# Fitting a minibinder to a Levilactobacillus DUF1835 protein

A tryptophan lies on a strand just beyond a stretch rich in proline and glycine, marking the site considered here on a DUF1835 domain-containing protein from Levilactobacillus. The binder is a 65-residue minibinder. All structures and binding effects below are computed, and only experiment could confirm them.

Target: MDITFNTAFAEQLQAAGHAVLALPLALQVGNLERLTDPQDAFWTWQGGESAGQGFQRSQDRVRQLKKVIATGDTLTVWVSATADDQLGYWWLCVLLGAAPNRLTQVTVPLMGPGPTPGTWQTWAHLGEVVLPVERTSRRDIALTERTAAGVAWSGMVRAASALRVLLNGNLVAVPVTFYDNLLHAQQRPSRSAQQIAEATWLSLPSGPPIWWYEWRLAMLR

Starting binder: MLVLEIDGEEVEVLPQGNFARLSFRYEGHLVKGIILIDPDYDDDQIYEAVKRYVREFREEAEAYR

Here is the predicted structure of the unmutated complex.
């Protein structure tokens, strides 16, 4: 069973004939302690739906994962160098616990050919990746590494931060102001808050969703 | 502006608070990117972050050949 943390990428794997379970959450933002509270605003942030619907959808995905774990099947987790994917991987390791399933990891690239022939660019987000699936490397994840990922998850939850980012391969809890300089760099007299948020979102291979940037810009006013 | 040498290639780097803009050449083509950094990074920490990015780019580019 293949595991992803991005819905659009999951669709690409399914189109290529993979059995895929997607666990899409914006884990980079919001208080992770609130994942278990069905009434918390964390769930509203996850898709603009009511908190109860977001929570229920997440619980349905976790129930599906537990059924797959119970079969004893190998899990293959597809992870990019993004905060959401790395956090999703840590969370998956907690959900696995000591289960005997083999866990393998595939690294998903964030870069590829640009729109002009002979150019290269960082893609705006993981969902735009056209993956050469047969050329990706696989790595077995030992139980000691799974345990360490679970401890790292618990540490990030206890930090109770509103934002975390991937800095040079390391997940770090950061102040909510972390993206403010990049948001200011996108400001123009003719741009709305939505346009600034979209430009910021497009300028990075990954990051908070556009609605988070809009929220942050409103708080800076 | 920093000009770094990564595996024999020049990489131009402009640190701007929590991010840095970079550009370098790969097989004769210009590559531009943005990386996240800590504003307190010294030049050696910026060098290591840029080196990681450039090497990861090159490994990923092999998959599209």
């Amino acid at each position: 069973m293949d595991i992803t943390f991005n819905t659009a990428f999951a669709e690409q794997l399914q189109a290529a004939g993979h059995a895929v379970l997607a666990l899409p959450l914006a884990l980079q933002v919001g208080n992770l302690e609130r994942l278990t509270d069905p009434q918390d605003a964390f769930w509203t942030w996850q898709g603009g739906e009511s908190a109860g619907q977001g929570f229920q959808r997440s619980q349905d995905r976790v129930r599906q994962l537990k059924k797959v774990i119970a079969t004893g099947d190998t899990l293959t987790v597809w992870v990019s160098a993004t905060a959401d994917d790395q956090l999703g991987y840590w969370w998956l390791c907690v959900l696995l616990g000591a289960a005997p399933n083999r866990l393998t990891q595939v690294t998903v690239p964030l870069m590829g050919p640009g729109p002009t022939p002979g150019t290269w660019q960082t893609w705006a987000h993981l969902g735009e990746v056209v993956l050469p699936v047969e050329r990706t490397s696989r790595r077995d994840i030992a139980l000691t590494e799974r345990t360490a990922a679970g401890v790292a998850w618990s540490g990030m939850v206890r930090a109770a931060s509103a934002l975390r980012v991937l800095l040079n391969g390391n997940l770090v809890a950061v102040p909510v102001t972390f993206y403010d300089n990049l948001l200011h760099a996108q400001q123009r007299p003719s741009r709305s808050a939505q346009q600034i948020a979209e430009a910021t979102w497009l300028s990075l291979p990954s990051g908070p969703p556009i609605w988070w940037y809009e929220w942050r810009l409103a708080m800076l006013r | 502006m920093l000009v770094l040498e990564i595996d024999g290639e020049e990489v131009e780097v402009l640190p701007q608070g929590n991010f840095a803009r970079l550009s370098f050449r790969y097989e004769g083509h210009l590559v531009k990117g943005i990386i996240l950094i800590d504003p307190d990074y010294d030049d050696d920490q910026i060098y290591e972050a840029v080196k990681r990015y450039v090497r990861e780019f090159r490994e990923e580019a092999e998959a599209y050949r």

Each design makes one or more swaps in the template, the best binder up to that point, and is compared with it.

## The binder's strands and helix end

The first design, N18F+Y64K, alters a binder loop and the end of the helix. Neither old residue has assignable contacts, because the starting binder cannot be placed reliably on the target. Given these swaps, the model expects diminished binding. The placement remains uncertain, so contacts offer no explanation.

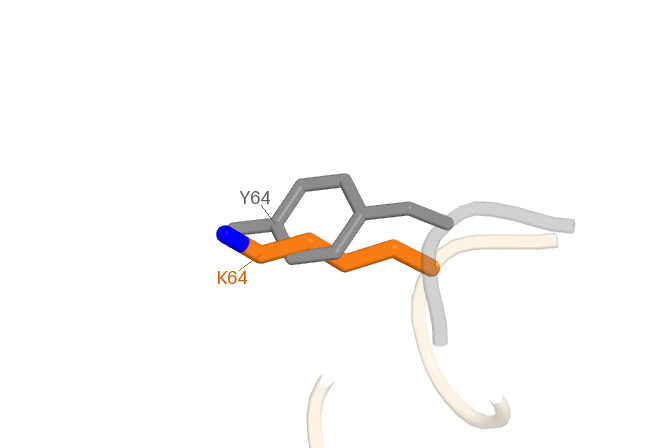
Y64K with the old binder overlaid on the new pose and no target residue near enough to draw; in all close-ups, old side chains are gray, new ones orange and target residues blue. These views use one predicted model apiece and draw its polar contacts as dashes; a bond that most other predictions lack is treated as absent in the text.

V31Q changes a strand valine, likewise without known partners. This form is predicted to grip the target more tightly and becomes the template. A defined pose appears, with Gln31 hydrogen bonding to the backbone of the target's Gly118 and Trp120. Its amide probably anchors the strand through bonds that a valine side chain cannot make.

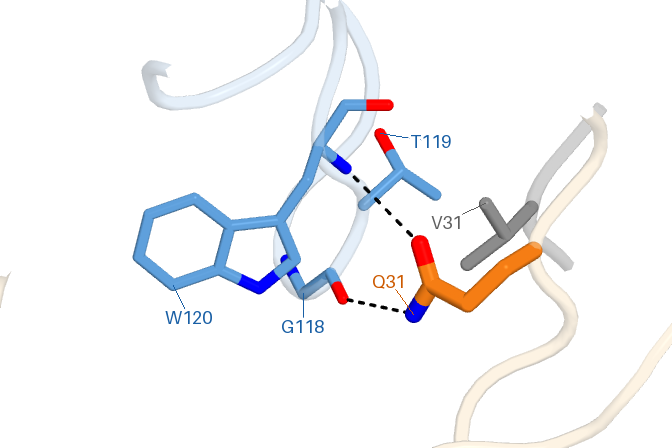
V31Q beside target Gly118, Thr119 and Trp120.

In the binder, Asn18 rests on target Phe178 and His29 on target Gly118. With N18S+H29Y, predicted affinity rises, and both swaps are carried forward. Ser18 keeps its contact and adds a hydrogen bond to the Phe178 backbone, while the larger ring of Tyr29 also reaches target Pro117. Either could account for the gain.

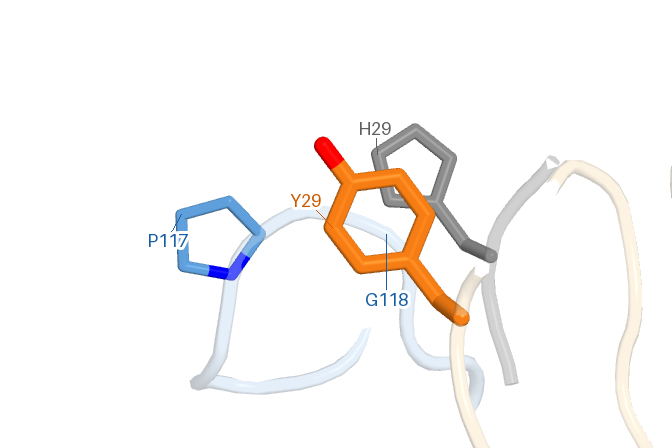
H29Y beside target Pro117 and Gly118.

F19Y+Q31N+Y64F alters Gln31, the strand residue Phe19, which lies against target Asn181 and Leu182, and Tyr64. That tyrosine packs against target Gly112, Pro113 and Trp120, and its backbone bonds to target Arg135. Compared with the template, the design is computed to bind worse. Tyr19 retains only Leu182, Asn31 merely grazes Trp120, and Phe64 shifts toward target Pro109, Met111, Val130 and Pro132. Asparagine may be too short to reach the target backbone, though other contacts also rearrange.

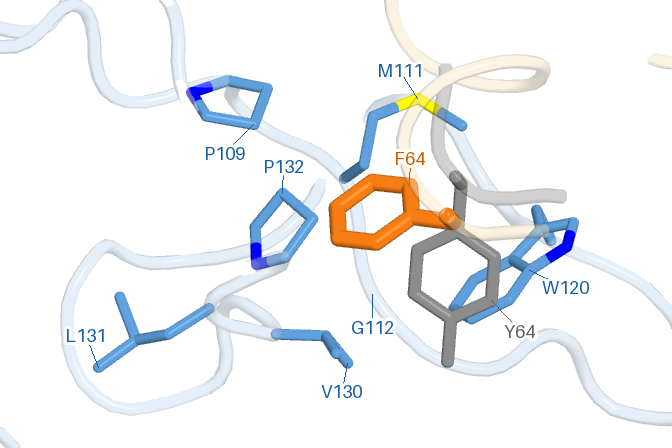
Y64F among target Pro109, Met111, Gly112, Trp120, Val130 and Pro132.

Q31V+E56S+Y64R replaces the same glutamine and tyrosine, along with a helix glutamate that has no lasting target contact. It is expected to weaken binding greatly, and the pose becomes unreliable. Removing the backbone bonds and the aromatic ring together is a likely cause.

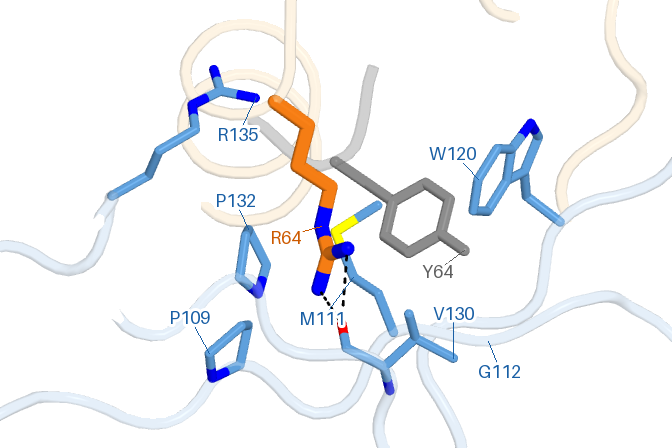
Y64R near target Met111, Trp120, Pro132 and Arg135.

Q31N+Y64R again alters both binder residues adjoining target Trp120, leaving the glutamate alone. The model expects sharply diminished binding and finds no dependable pose. The glutamate swap is therefore unnecessary for such a loss, and a charged arginine may suit the largely nonpolar surroundings of position 64 poorly.

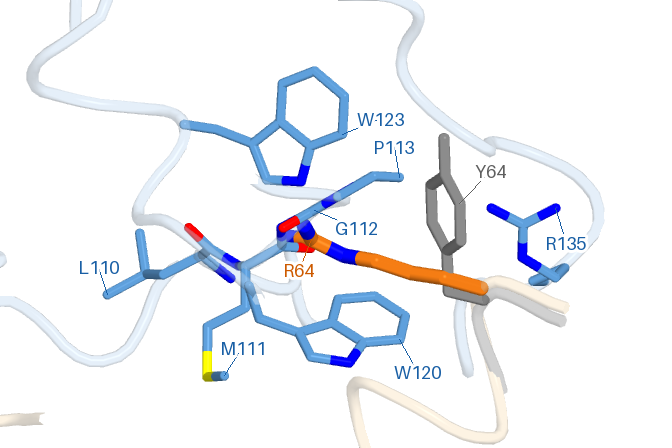
Y64R overlaid on the template's pose, near target Pro113, Trp120 and Arg135.

## Around the target's Phe178 and Trp120

S18H+Y26F+Y29F changes the serine bonded to target Phe178, a strand tyrosine lying on target Trp120, and the tyrosine over target Pro117 and Gly118. This form is predicted to hold far less tightly, with no settled placement. Each swap removes a hydroxyl and histidine adds bulk, but their effects cannot be separated.

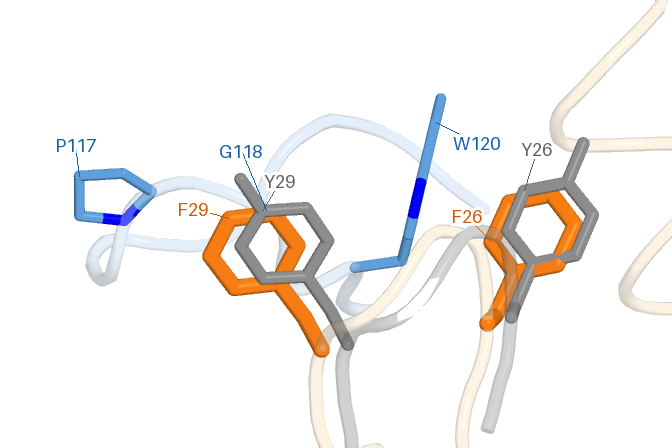
Y26F and Y29F with target Pro117, Gly118 and Trp120.

Binder Leu36, on a strand, nestles against target Phe178, Tyr179 and Leu204, while helix residue Ala49 meets target Asn168. With L36R+A49V, predicted affinity falls steeply and the pose is lost. Placing a charge in that hydrophobic patch is plausibly costly, although the branched valine could also crowd its neighbor.

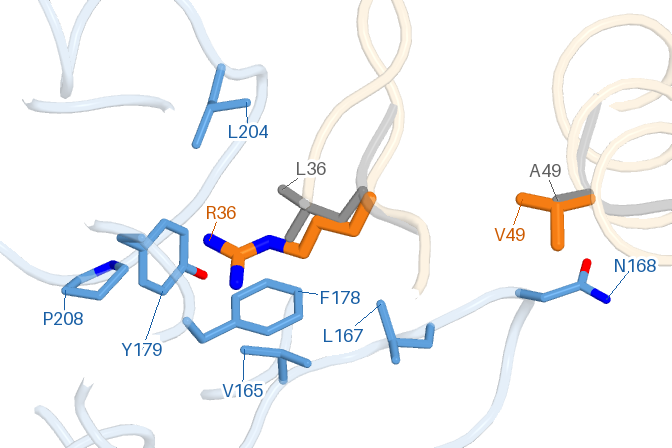
L36R and A49V overlaid on the template's pose, near target Asn168, Phe178, Tyr179 and Leu204.

F57I+Y64K replaces the binder helix rings that flank target Trp120, with Phe57 also touching target Met111. The computed binding is much worse than the template's, and no trustworthy pose remains. Isoleucine and lysine probably cannot replace the flat packing surfaces of the rings.

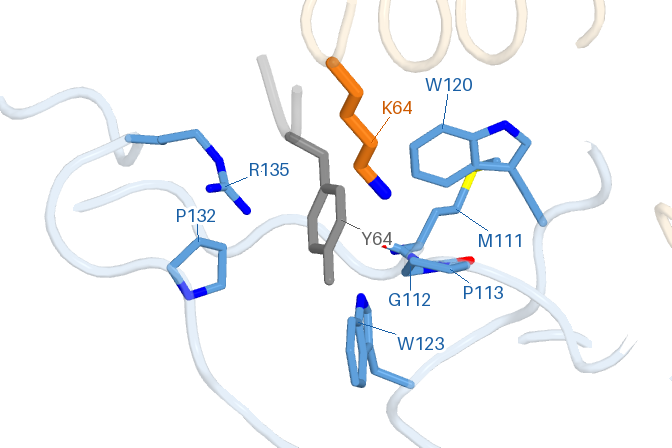
Y64K overlaid on the template's pose, near target Met111, Pro113 and Trp120.

F19W enlarges the ring lying against target Asn181 and Leu182. This single swap is expected to weaken binding severely and leaves the placement uncertain. The indole may simply be too large for the space beside that target helix.

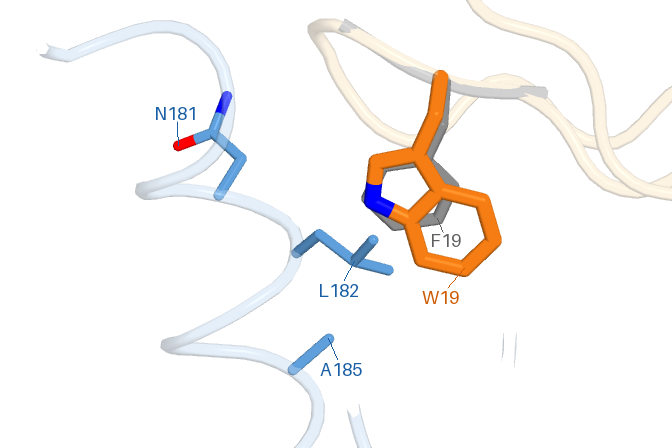
F19W overlaid on the template's pose, beside target Asn181, Leu182 and Ala185.

Y29H restores histidine in place of the tyrosine covering target Pro117 and Gly118. The model expects essentially unaltered binding, and the template stands. His29 touches only Gly118, while binder Glu60 and Arg65 pick up hydrogen bonds elsewhere. The Pro117 contact seems dispensable, which suggests that Ser18 supplied the earlier gain.

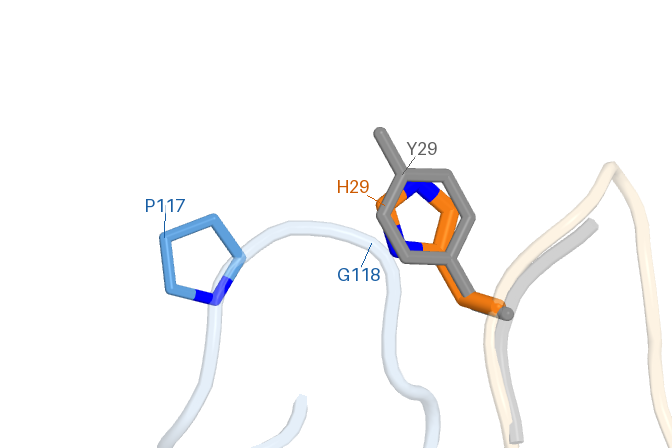
Y29H beside target Pro117 and Gly118.

S18N+Y26Q+R52K alters the binder's partners for target Phe178, Trp120 and Asn168, respectively. This form is predicted to grip less tightly. Lys52 preserves the helix contact, but Asn18 lacks the backbone bond and Gln26 makes no consistent contact. Either loss could explain the decline.

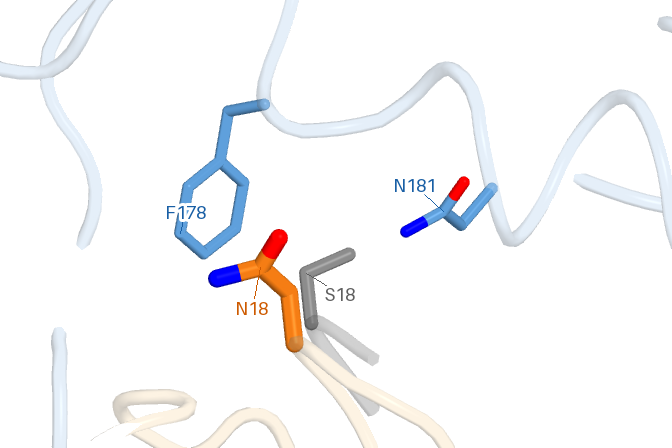
S18N beside target Phe178 and Asn181.

## The helix face and neighboring positions

Along the binder helix, Glu48 grazes target Asn168, Glu60 packs against target Pro109 and Met111, and Ala63 just reaches target Arg135. With E48Q+E60D+A63F, predicted affinity rises greatly, and this design becomes the template. Gln48 remains peripheral, but Asp60 adds hydrogen bonds to the backbone of target Leu110 and Met111. Phe63 spreads over target Pro109, Leu131, Pro132, Arg135 and Thr136, and its backbone bonds to Arg135. A well-placed short carboxylate and newly buried nonpolar surface may both contribute, outweighing the loss of binder Gln31's bond to target Trp120.

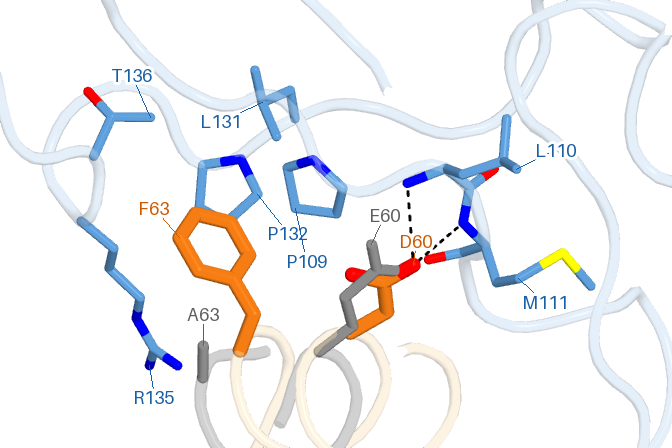
E60D and A63F with target Pro109, Leu110, Met111, Leu131, Pro132 and Arg135.

F19Y+Y41W+Y64W enlarges Phe19, beside target Asn181 and Leu182; loop residue Tyr41, which brushes target Leu167 and Asn168; and Tyr64, now against target Gly112, Pro113, Val129 and Pro132. The design is computed to bind better and replaces the template. Tyr19 keeps the same partners, and Trp41 makes fuller contact with its own. Trp64 additionally reaches target Pro109, Trp120, Val130 and Leu131, and hydrogen bonds to the target's Met111 backbone and, through its main chain, to Arg135. Broader packing by the tryptophans is the likely benefit, though neither is tested alone.

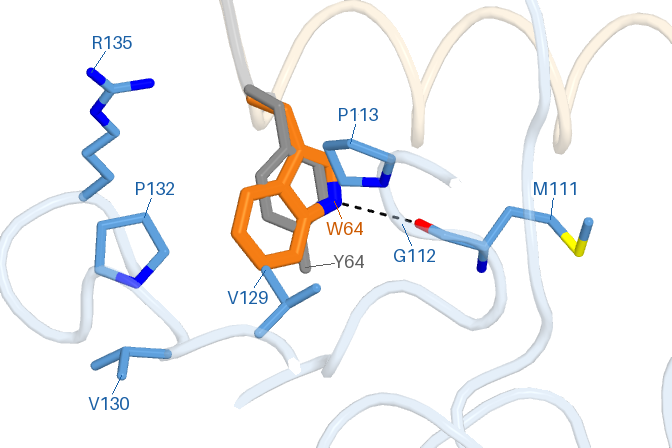
Y64W among target Met111, Gly112, Pro113, Val129, Val130 and Pro132.

Q48N+A49G shortens a glutamine that skims target Asn168 and an alanine that packs against it. It is expected to leave binding about as it is, so the template is retained. Both new residues touch Asn168 only lightly, suggesting that these contacts contribute little.

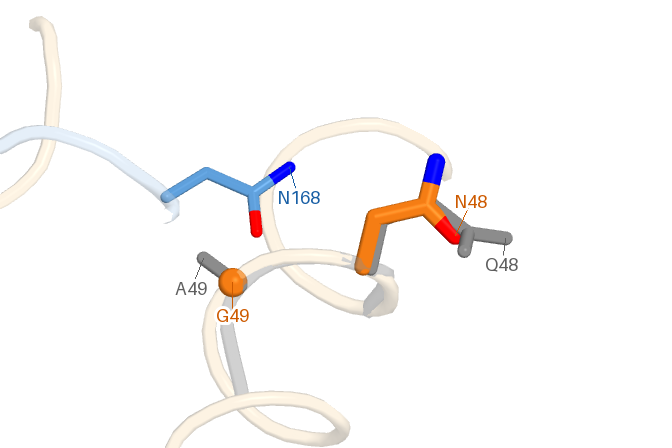
Q48N and A49G near target Asn168.

A49D+F63N+R65W changes that alanine, the phenylalanine spread over target Pro109, Leu131 and Pro132, and the terminal arginine whose backbone bonds to target Arg135. The model expects greatly diminished binding. Asp49 gains a bond to the target's Asn168 backbone, and positions 63 and 65 keep their main-chain bonds. However, the packing at 63 vanishes, as does binder Trp64's bond to target Met111. The added polar contact apparently cannot offset these losses.

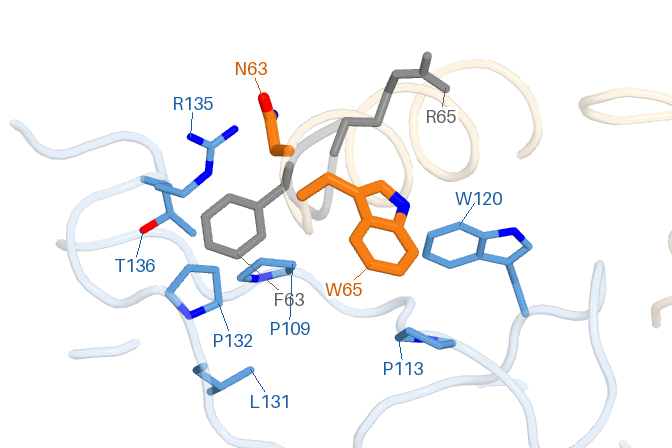
F63N and R65W near target Pro109, Leu131, Pro132 and Arg135.

Y19L+Q31S+W64Q replaces the ring against target Asn181 and Leu182, the amide bonded to target Gly118, and the broadly packed indole at the helix end. This form is predicted to hold far less tightly. Leu19 keeps only Leu182, and Ser31 has no stable partner. Gln64 still bonds to target Met111 but packs only against target Trp120, suggesting that this bond cannot sustain the interface once so much else is removed.

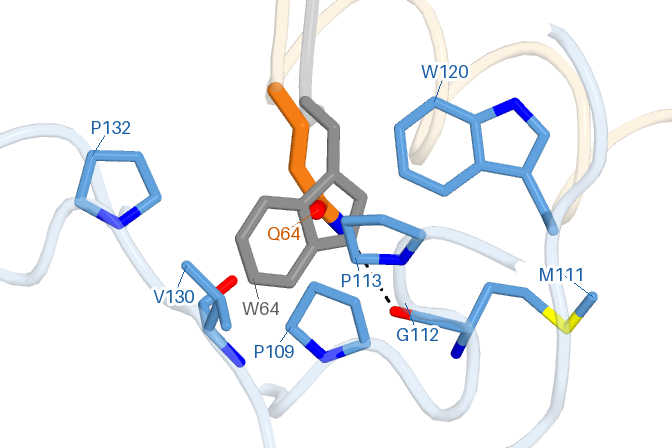
W64Q among target Pro109, Met111, Pro113, Trp120 and Pro132.

Binder Arg21 lightly touches target Ala185 and Gln186 from a strand, and loop residue Ile37 grazes target Leu167 and Phe178. With R21S+I37F, predicted affinity falls. Ser21 loses touch with the target and Phe37 remains marginal, small changes that do not clearly explain the result.

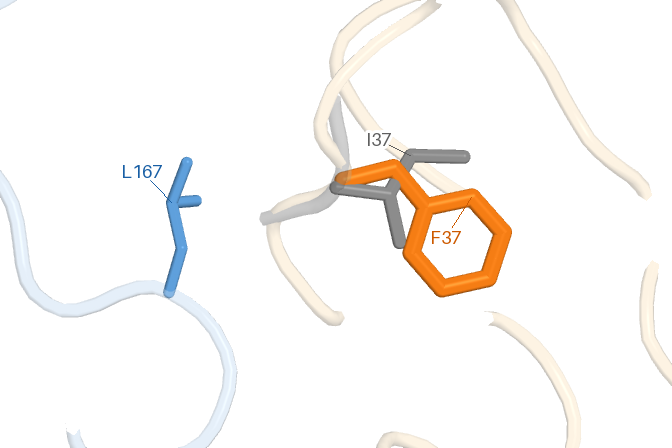
I37F beside target Leu167.

## The interface as a whole

The best design is the template produced by F19Y+Y41W+Y64W, which also carries N18S+H29Y+V31Q+E48Q+E60D+A63F. It is predicted to bind far better than the starting binder, with a confidently modelled interface.

Final binder: MLVLEIDGEEVEVLPQGSYARLSFRYEGYLQKGIILIDPDWDDDQIYQAVKRYVREFREDAEFWR

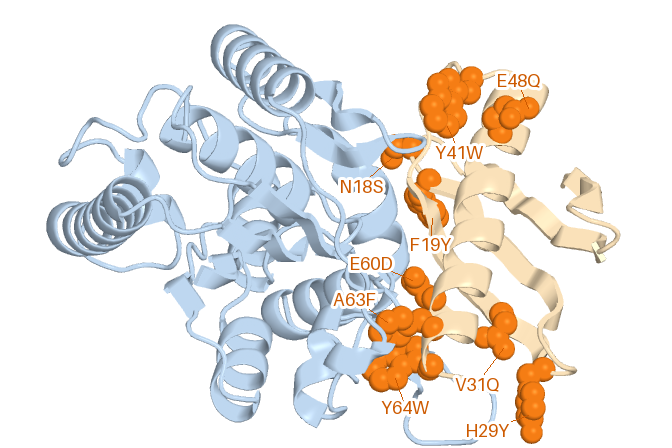
The final complex, with the target pale blue, the binder pale orange and side chains that differ from the start as orange spheres.

The predictions favor large aromatic residues at the end of the binder helix: Phe63 and Trp64 cover the target's proline-rich surface, while Phe57 adjoins target Trp120. They also favor polar side chains of the right length to meet target backbone, namely Gln31 at Gly118, Ser18 at Phe178, and Asp60 at Leu110 and Met111. Elsewhere on the binder, they support a hydrophobic Leu36, phenylalanine or tyrosine at 19, and tryptophan at 41. Position 29 accepts histidine or tyrosine, and 48 and 49 tolerate shortening.

Designs fare worse in the model with tryptophan at 19, a positive charge at 36 or 64, a shorter side chain at 31, or a polar residue replacing the ring at 63 or 64. Most of these preferences rest on combined swaps. The clearest individual evidence is for glutamine over valine at 31 and against tryptophan at 19.